What Makes a Better Minibinder for a Deoxyribosyltransferase

A phenylalanine on a loop marked one end of the binding site on this deoxyribosyltransferase. From there the site ran along a helix, past a second loop phenylalanine, to a patch of acidic side chains. All structures and binding effects below came from computation, not experiment.

Target sequence: MINKMTNRINVYLSGAIKNTDYKFQDWREYCSDSILAGFYPHLNIIDPNKFFNYTDKQPKTDKQCMDLFMYLLKKSDVLLVNLDQSNSSVGTGMEVEYAICNNIPIIAFGNKPETWYKWVEISAAVILEDAEEALEYIDNSYGVI

Starting binder sequence: SREEIREAKRDILDVIALIKYIIKHGHMPDDESVKHMKYGRWSLEENEAALAELYAELAALAA

Folding the sequences together gives this model.
């Protein structure tokens, strides 16, 4: 899965939605703002929460929501998994399973949760300490190919 | 100094996130660590100008 220099690597953000442990910085916004500033020149962020949260009306049903997320994931080149604060394991697990089945590389960061971590442990190319290391790895490993 | 750049990046992003919170909610977050900061007293226009300046500073770090 190699993009030309004028095309960016689409990085899908997978993980729990939470803001309580980061005072002012959502990890998803950290990724998006880093790319916007130019730190990872080969990457583009697909944040499903921005598609979901941008309108004042969310998808009206769980199926419509799931269909949207799967559509976005289908457009993705790399799955980035945040292991920290993951209380919403079903959604992340479904995204990991899709990536395994479709040969989408999985890069993870953070501290393992108790239950579903095994699927990431056996399928991730690498598990790194934080989002900055993970984005740097993706940019260096997939962006220059 | 790669670590210095990473720390500066995080500091800038933290202030960006604080200003975004204030713009979104219309008030300072309820957090002792930031109650001294000036952005809570600033107008929307002043805070939007600060965001633009901080994004430019962040982009300069990325170069």
């Amino acid at each position: 899965m190699i993009n030309k220099m004028t095309n960016r690597i689409n990085v899908y953000l997978s993980g729990a939605i939470k803001n309580t442990d980061y005072k002012f910085q959502d990890w998803r916004e950290y990724c998006s703002d880093s790319i916007l500033a130019g730190f990872y020149p080969h990457l583009n962020i697909i944040d499903p929460n921005k598609f979901f949260n941008y309108t004042d009306k969310q998808p009206k049903t769980d199926k419509q929501c799931m269909d949207l997320f799967m559509y976005l994931l289908k457009k993705s080149d790399v799955l980035l998994v945040n292991l920290d604060q993951s209380n919403s394991s079903v959604g992340t697990g479904m995204e990991v399973e899709y990536a395994i089945c479709n040969n989408i590389p999985i890069i993870a960061f953070g501290n393992k949760p108790e239950t579903w971590y095994k699927w990431v442990e056996i399928s991730a190319a690498v598990i790194l300490e934080d989002a900055e290391e993970a984005l740097e790895y993706i940019d260096n490993s997939y962006g220059v190919i | 100094s790669r670590e210095e750049i990473r720390e500066a990046k995080r500091d800038i992003l933290d202030v960006i996130a604080l200003i975004k919170y204030i713009i979104k909610h219309g008030h300072m977050p309820d957090d002792e660590s930031v109650k001294h900061m000036k952005y809570g007293r600033w107008s929307l226009e002043e805070n939007e100008a600060a965001l633009a300046e901080l994004y430019a500073e962040l982009a300069a770090l990325a170069a």

The binder had 63 residues and three helices, with helix 1 lying along the site. Each round altered the best design so far, called the template.

Round 1. The changes were Lys9→Ala, Asp31→Thr and Ala62→Gly, and predicted binding went down. In the template, binder Lys9 hydrogen-bonded to target Tyr30, Ser34 and Tyr40 and lay against Phe39. Binder Asp31 touched target Phe24, and binder Ala62 met target Gly38 and Phe39. The variant could not be placed reliably. Alanine lacks lysine's reach and amino group, a plausible cause, though the changes were not separated.

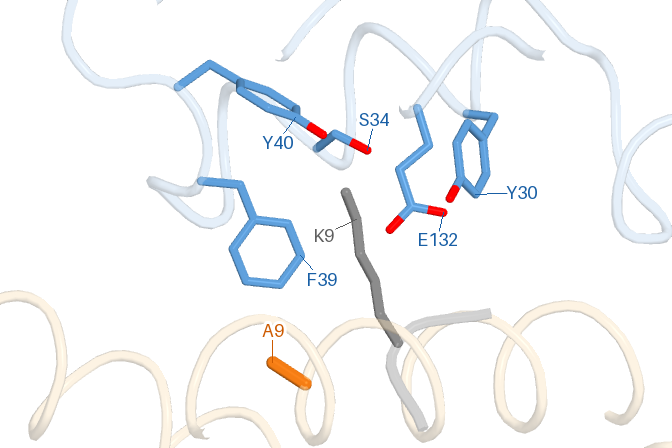
Lys9→Ala near target Tyr30, Ser34, Phe39 and Tyr40, with the old side chain gray, the new one orange and target residues blue. The close-ups each come from a single predicted structure, whose polar contacts are dashed; the description keeps to bonds found in a majority of the models.

Round 2. The binder carrying Arg10→Lys and Ala62→Gln underperformed the template in predicted binding. Binder Arg10 had formed a salt bridge with target Glu132, and binder Ala62, at the end of helix 3, had rested on target Gly38 and Phe39. Lysine preserved the charge, yet no dependable complex emerged to show what had gone amiss.

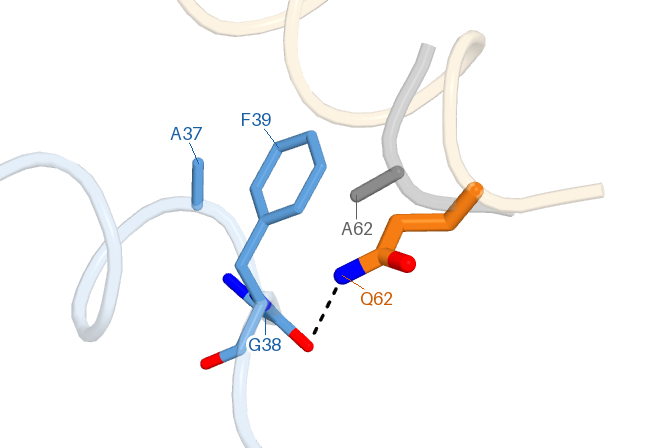
Ala62→Gln beside target Ala37, Gly38 and Phe39.

Round 3. The form with Arg6→Lys, Leu13→Ala and Leu18→Ile was predicted to grip the target more tightly and became the template. Binder Arg6 had paired with target Glu132 and Glu136; Lys6 paired with Asp130 while still leaning on Glu132. Binder Ala13 kept leucine's contacts with target Gln25 and Tyr30, and binder Ile18 stayed on target Phe24. Binder Lys9 also settled against target Ser34. Less bulk at position 13 may have let helix 1 seat better, but the gain belonged to the set.

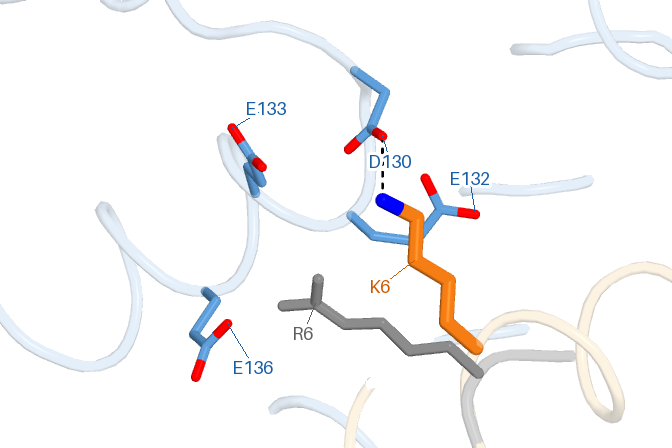
Arg6→Lys among target Asp130, Glu132, Glu133 and Glu136.

Round 4. Relative to the template, Arg10→Ile, Leu61→Phe and Ala62→Ile strongly disfavored the modelled complex, which had no trustworthy geometry. Binder Arg10 had bridged to target Asp130 and Glu132, while binder Leu61 and Ala62 had lain against target Phe39. Isoleucine put a hydrocarbon beside the acids, and the larger side chains on helix 3 may have crowded the Phe39 loop. The template stayed.

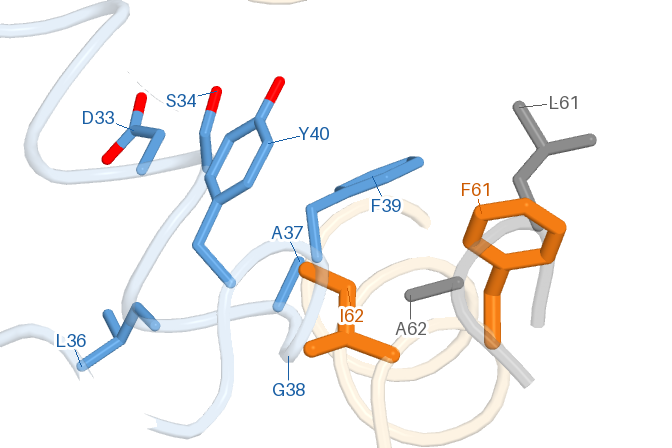
Ala62→Ile and Leu61→Phe near target Ala37, Gly38, Phe39 and Tyr40.

Round 5. With Arg10→Gln, Tyr55→Arg and Ala62→Gln, computed binding went up, and all three were carried forward. The binder shifted on the target. Its Gln10 gave up arginine's salt bridges and lay on target Tyr30. Where binder Tyr55 had touched target Asp33, Arg55 reached Ala37 and hydrogen-bonded to its backbone. Binder Gln62 made no lasting contact. Binder Lys9 left target Tyr30 and Ser34, while binder Lys6 gained salt bridges to target Glu129 and Glu133. The new fit as a whole probably mattered, since Gln62 had also appeared in the weaker design of round 2.

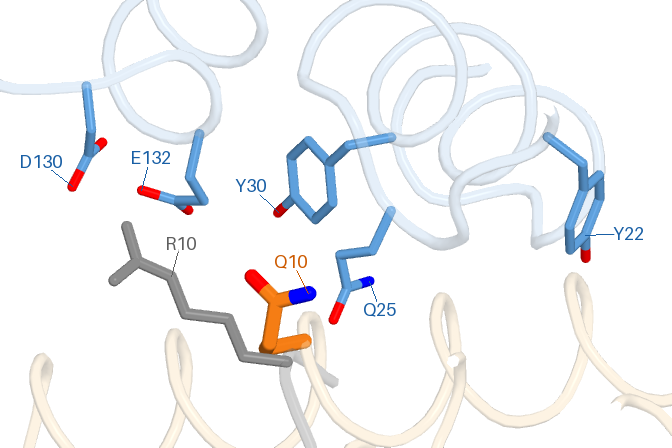
Arg10→Gln with target Gln25, Tyr30, Asp130 and Glu132.

Round 6. A binder bearing Lys6→Ser, Lys20→Ile and Arg55→Lys fell far below the template in predicted binding, and its position was uncertain. Serine could not replace the salt bridges from binder Lys6 to target Glu129, Asp130 and Glu133. Nor could isoleucine replace the one from binder Lys20 to target Asp33. Lys55 kept its charge but lacked the guanidinium group that arginine had offered the backbone of target Ala37.

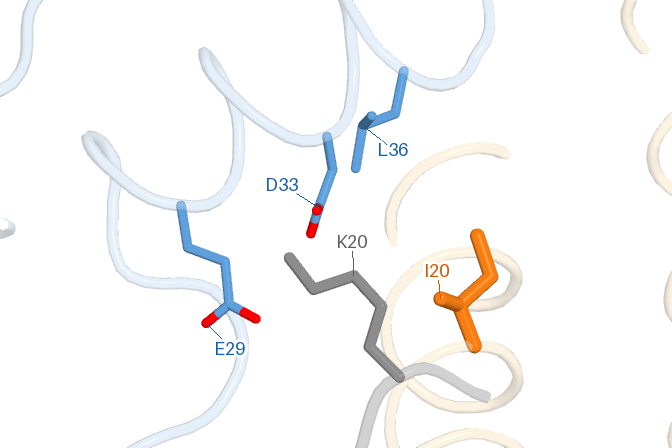
Lys20→Ile near target Glu29, Asp33 and Leu36.

Round 7. The Asp11→Glu, Met28→Pro and Ala56→Glu form was expected to hold the target far less tightly. None of these binder positions had touched the target consistently, and the variant had no reliable placement, so contacts did not explain the loss. Proline restricts the backbone and might have reshaped the loop after helix 1, where binder Pro29 met target Phe24.

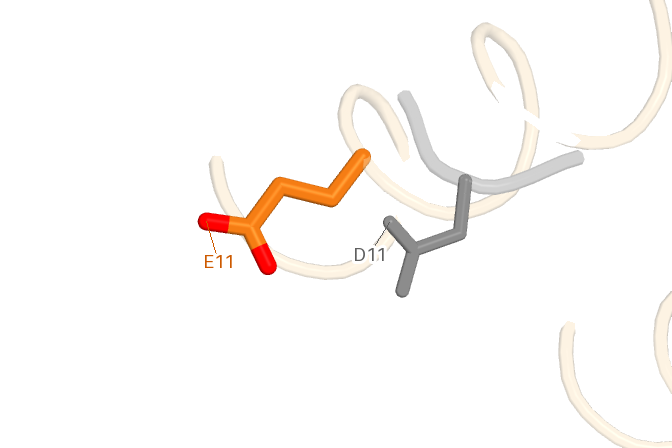
Asp11→Glu, with no target residue near enough to draw.

Round 8. Together, Lys6→Arg, Lys20→Arg and Met37→Ser appeared to work heavily against complex formation, and the prediction settled on no clear arrangement. The binder's lysines had paired with the target's acidic patch and Asp33. Arginine kept both charges and had already served at position 6 in the starting design. Serine, however, removed the flexible hydrophobic chain that binder Met37 had laid on target Phe24, making that change a reasonable suspect.

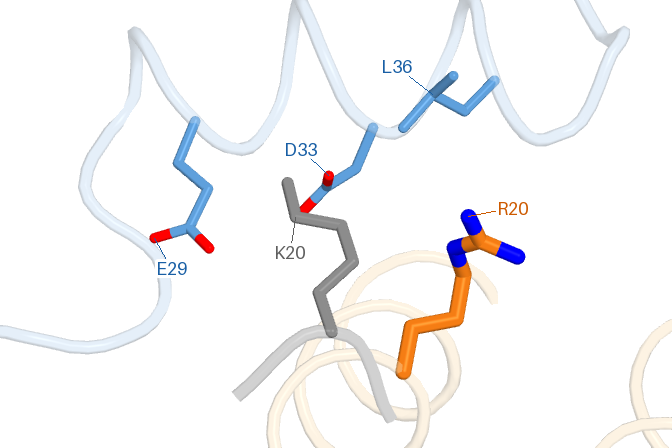
Lys20→Arg near target Glu29, Asp33 and Leu36.

Round 9. For Ile18→Val and Leu58→Ala, predicted binding moved sharply downward. Binder Ile18 had rested on target Phe24 and binder Leu58 on target Phe39, and neither shorter replacement kept a steady contact. Binder Tyr21, Pro29 and Val34 lost Phe24 as well. Trimming hydrophobic side chains at both phenylalanines thus seemed to loosen a whole cluster, beyond the positions changed.

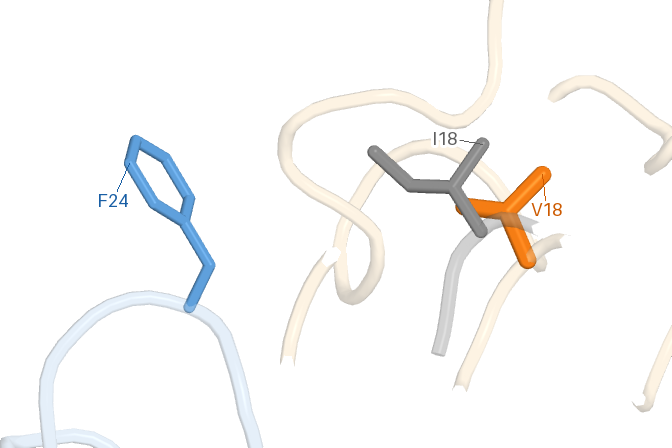
Ile18→Val beside target Phe24.

Round 10. The binder with Asp14→His and Ala17→Ser trailed the template badly in computed binding and could not be positioned with confidence. Binder Asp14 had only grazed target Gln25, and binder Ala17 had just brushed target Phe24 and Asp33. Such light contacts explained little, although a bulky ring or a partly buried hydroxyl can be costly where surfaces come close.

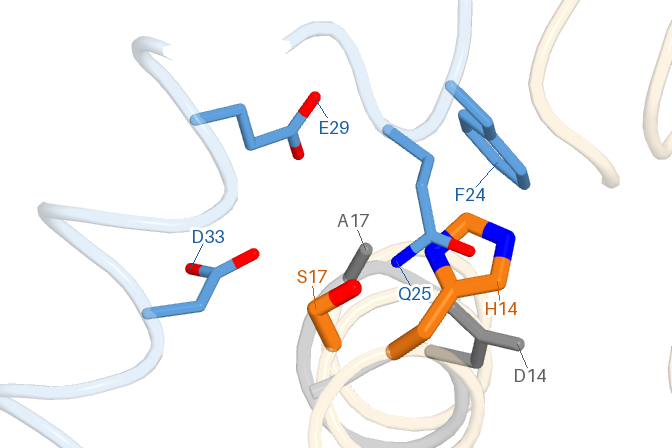
Ala17→Ser and Asp14→His near target Phe24, Gln25, Glu29 and Asp33.

Round 11. The Ile12→Tyr, Ile16→Met and Arg55→Glu form had a much weaker predicted grip, with no dependable binding mode. Binder Ile12 had fitted against target Phe39, and binder Ile16 against target Asp33 and Ala37. Tyrosine and methionine altered those shapes. Glutamate could not donate the hydrogen bond from binder Arg55 to the target Ala37 backbone, and it brought negative charge toward an acidic surface.

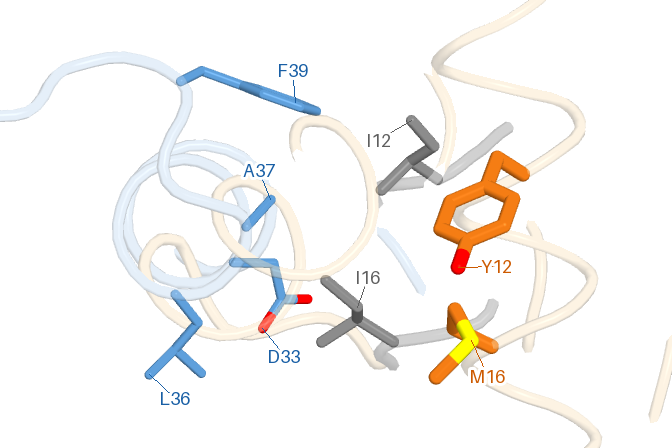
Ile12→Tyr and Ile16→Met facing target Asp33, Leu36, Ala37 and Phe39.

Round 12. Compared with the template, Lys6→Tyr, Ile12→Phe and Arg55→Phe made the modelled complex much less favorable and left its geometry unresolved. Aromatic rings replaced the binder's charge at the target's acidic patch, its compact contact with target Phe39 and its hydrogen bond to target Ala37. Added hydrophobic area evidently did not compensate, though each ring's share of the loss was unknown.

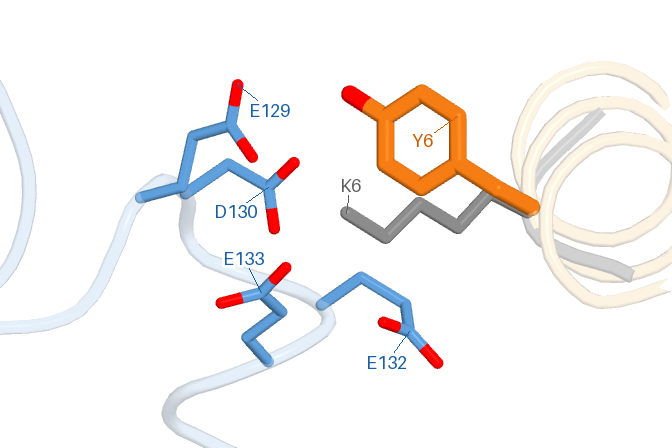
Lys6→Tyr among target Glu129, Asp130, Glu132 and Glu133.

Round 13. After Gln10→Leu, Lys20→Met and Tyr21→His, computed binding dropped steeply, and no reliable complex formed. Binder Gln10 had lain on target Tyr30, and binder Tyr21 on target Phe24. Binder Lys20 had run along target Leu36 while pairing with Asp33. Methionine could mimic its hydrocarbon stem but not its charge, and histidine offered Phe24 a smaller, more polar ring. Either could have contributed, as could leucine's loss of the amide.

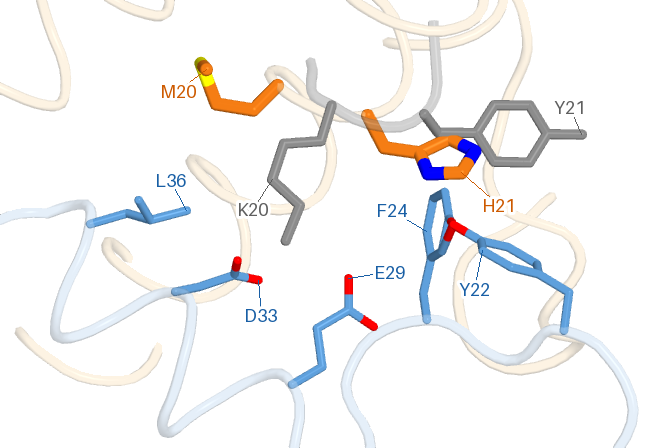
Lys20→Met and Tyr21→His near target Phe24, Glu29, Asp33 and Leu36.

Round 14. Carrying Lys6→Met and Met37→Trp, the binder performed far worse than the template in predicted binding, with no secure placement. Like serine and tyrosine before it, methionine at binder position 6 could not form salt bridges with the target's acids. Tryptophan may also have overfilled the space that binder Met37 had occupied beside target Phe24.

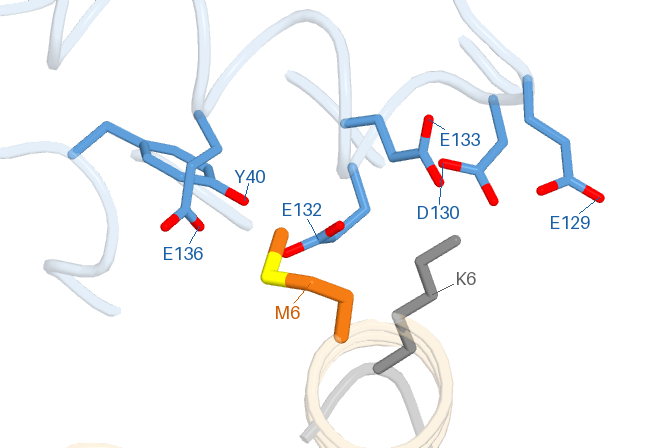
Lys6→Met among target Glu129, Asp130, Glu132 and Glu133.

Round 15. The form with Lys9→Ser, Val34→Phe and Leu58→Ile was modelled as holding on much more weakly, in no well-defined position. Since the shift, binder Lys9 had paired with target Glu132 and Glu136, hydrogen-bonded to Tyr40 and lain on Phe39. Serine was too short and uncharged for that role. The other changes enlarged the binder's contact with target Phe24 and altered the branching against target Phe39, so the cause could not be isolated.

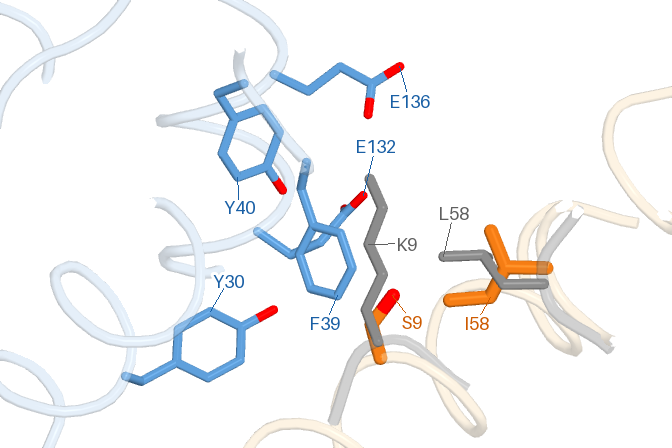
Lys9→Ser and Leu58→Ile near target Phe39, Tyr40, Glu132 and Glu136.

Round 16. Against the template, Ile12→Glu and Ile18→Asp were predicted to hinder association severely, and no convincing complex remained. The binder's isoleucines had covered target Phe39 and Phe24, respectively. Carboxylates are costly to strip of water and make poor partners for the face of an aromatic ring, which probably accounted for the decline.

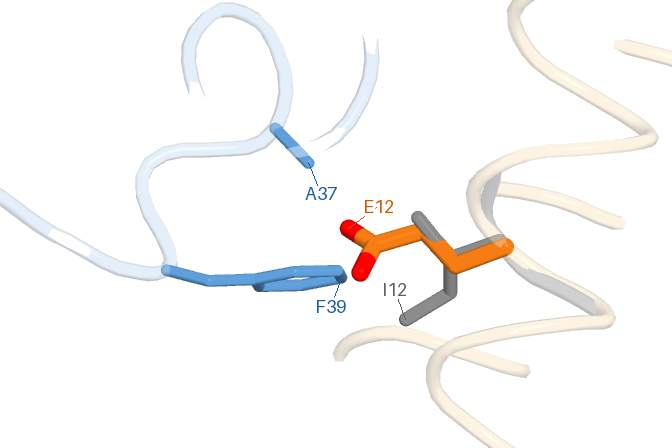
Ile12→Glu near target Ala37 and Phe39.

Round 17. With Ala13→Leu, Ile18→Leu and Met28→Pro, expected binding fell a long way, and the binder's placement became uncertain. Binder Ala13 had sat on target Tyr30 and binder Ile18 on target Phe24, while binder Met28 had no steady partner. Both leucines had been accommodated in the starting design but may not have suited the shifted fit. Alternatively, the proline, shared with round 7, may have disturbed the loop.

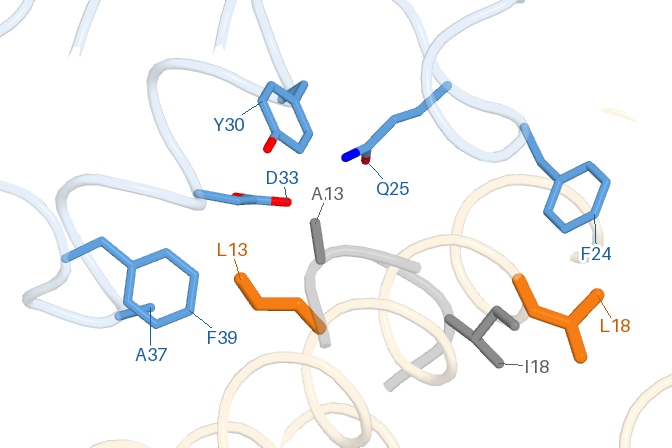
Ala13→Leu and Ile18→Leu near target Phe24, Gln25 and Tyr30.

Round 18. The binder containing His36→Gln and Ala49→Val outperformed the template in predicted binding and replaced it. Neither binder position, in helix 2 and helix 3 respectively, held a steady target contact before or after. The contacts therefore gave no explanation; an indirect effect on the binder's own packing was possible.

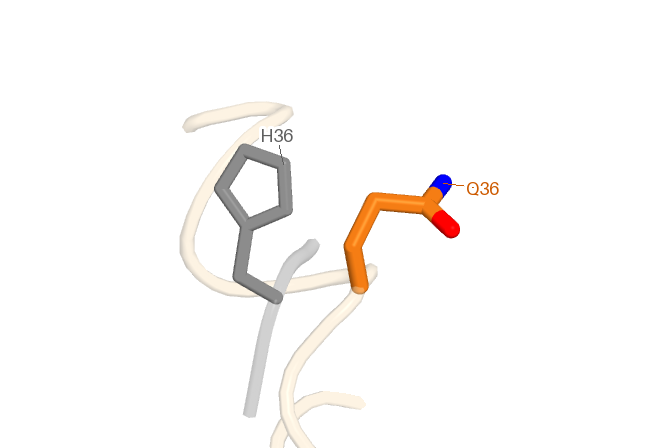
His36→Gln, with no target residue near enough to draw.

Round 19. The Ile16→Ser and Ile18→Met form was computed to grip far less tightly and lacked a reliable bound position. Binder Ile16 had spanned target Asp33, Leu36 and Ala37, a surface that small, polar serine could hardly cover. Methionine kept binder position 18 hydrophobic but offered target Phe24 a more flexible partner than isoleucine. The template was retained.

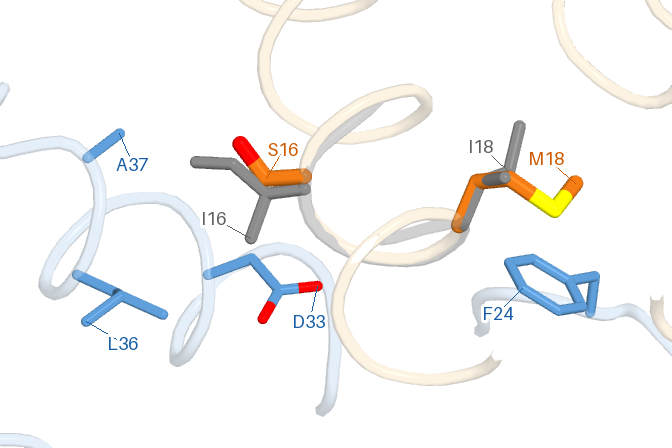
Ile16→Ser and Ile18→Met facing target Phe24, Asp33, Leu36 and Ala37.

The best design overall came from round 18. It combined Arg6→Lys, Arg10→Gln, Leu13→Ala, Leu18→Ile, His36→Gln, Ala49→Val, Tyr55→Arg and Ala62→Gln. Its predicted binding was far better than the starting design's, and its interface was modelled with confidence.

Final binder sequence: SREEIKEAKQDIADVIAIIKYIIKHGHMPDDESVKQMKYGRWSLEENEVALAELRAELAALQA

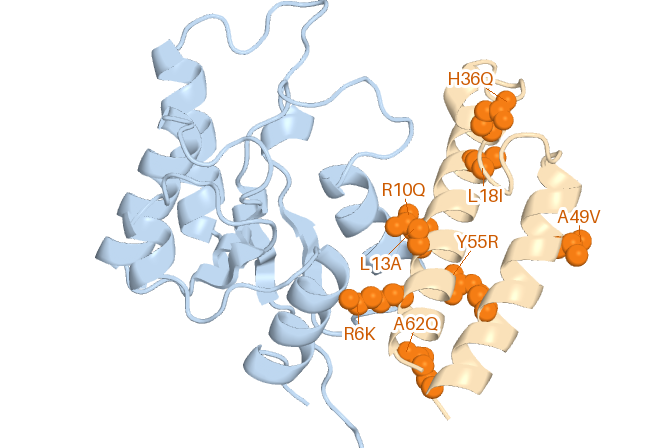
The final complex, with the target pale blue, the binder pale orange and side chains that differ from the start as orange spheres.

The predictions favored hydrophobic cover for both target phenylalanines. Phe24 was surrounded by binder Ala17, Ile18, Tyr21, Pro29, Val34 and Met37, and Phe39 by binder Ile12, Leu58 and the stem of Lys9. Between them, binder Ile16 lay on the target helix, binder Gln10 and the small Ala13 met target Tyr30, and the Ala13 backbone hydrogen-bonded to target Gln25.

They also favored long, positively charged side chains: binder Lys6 and Lys9 at the target's acidic patch, Lys20 at target Asp33, and Arg55 as a donor to the target Ala37 backbone. Position 10 did not need a charge. Designs fared worse in the models when they removed the charges at 6, 9, 20 or 55, shrank, enlarged or acidified the side chains around the phenylalanines, or put proline at 28. Because changes always came in groups, these preferences were inferred from combinations, not established residue by residue.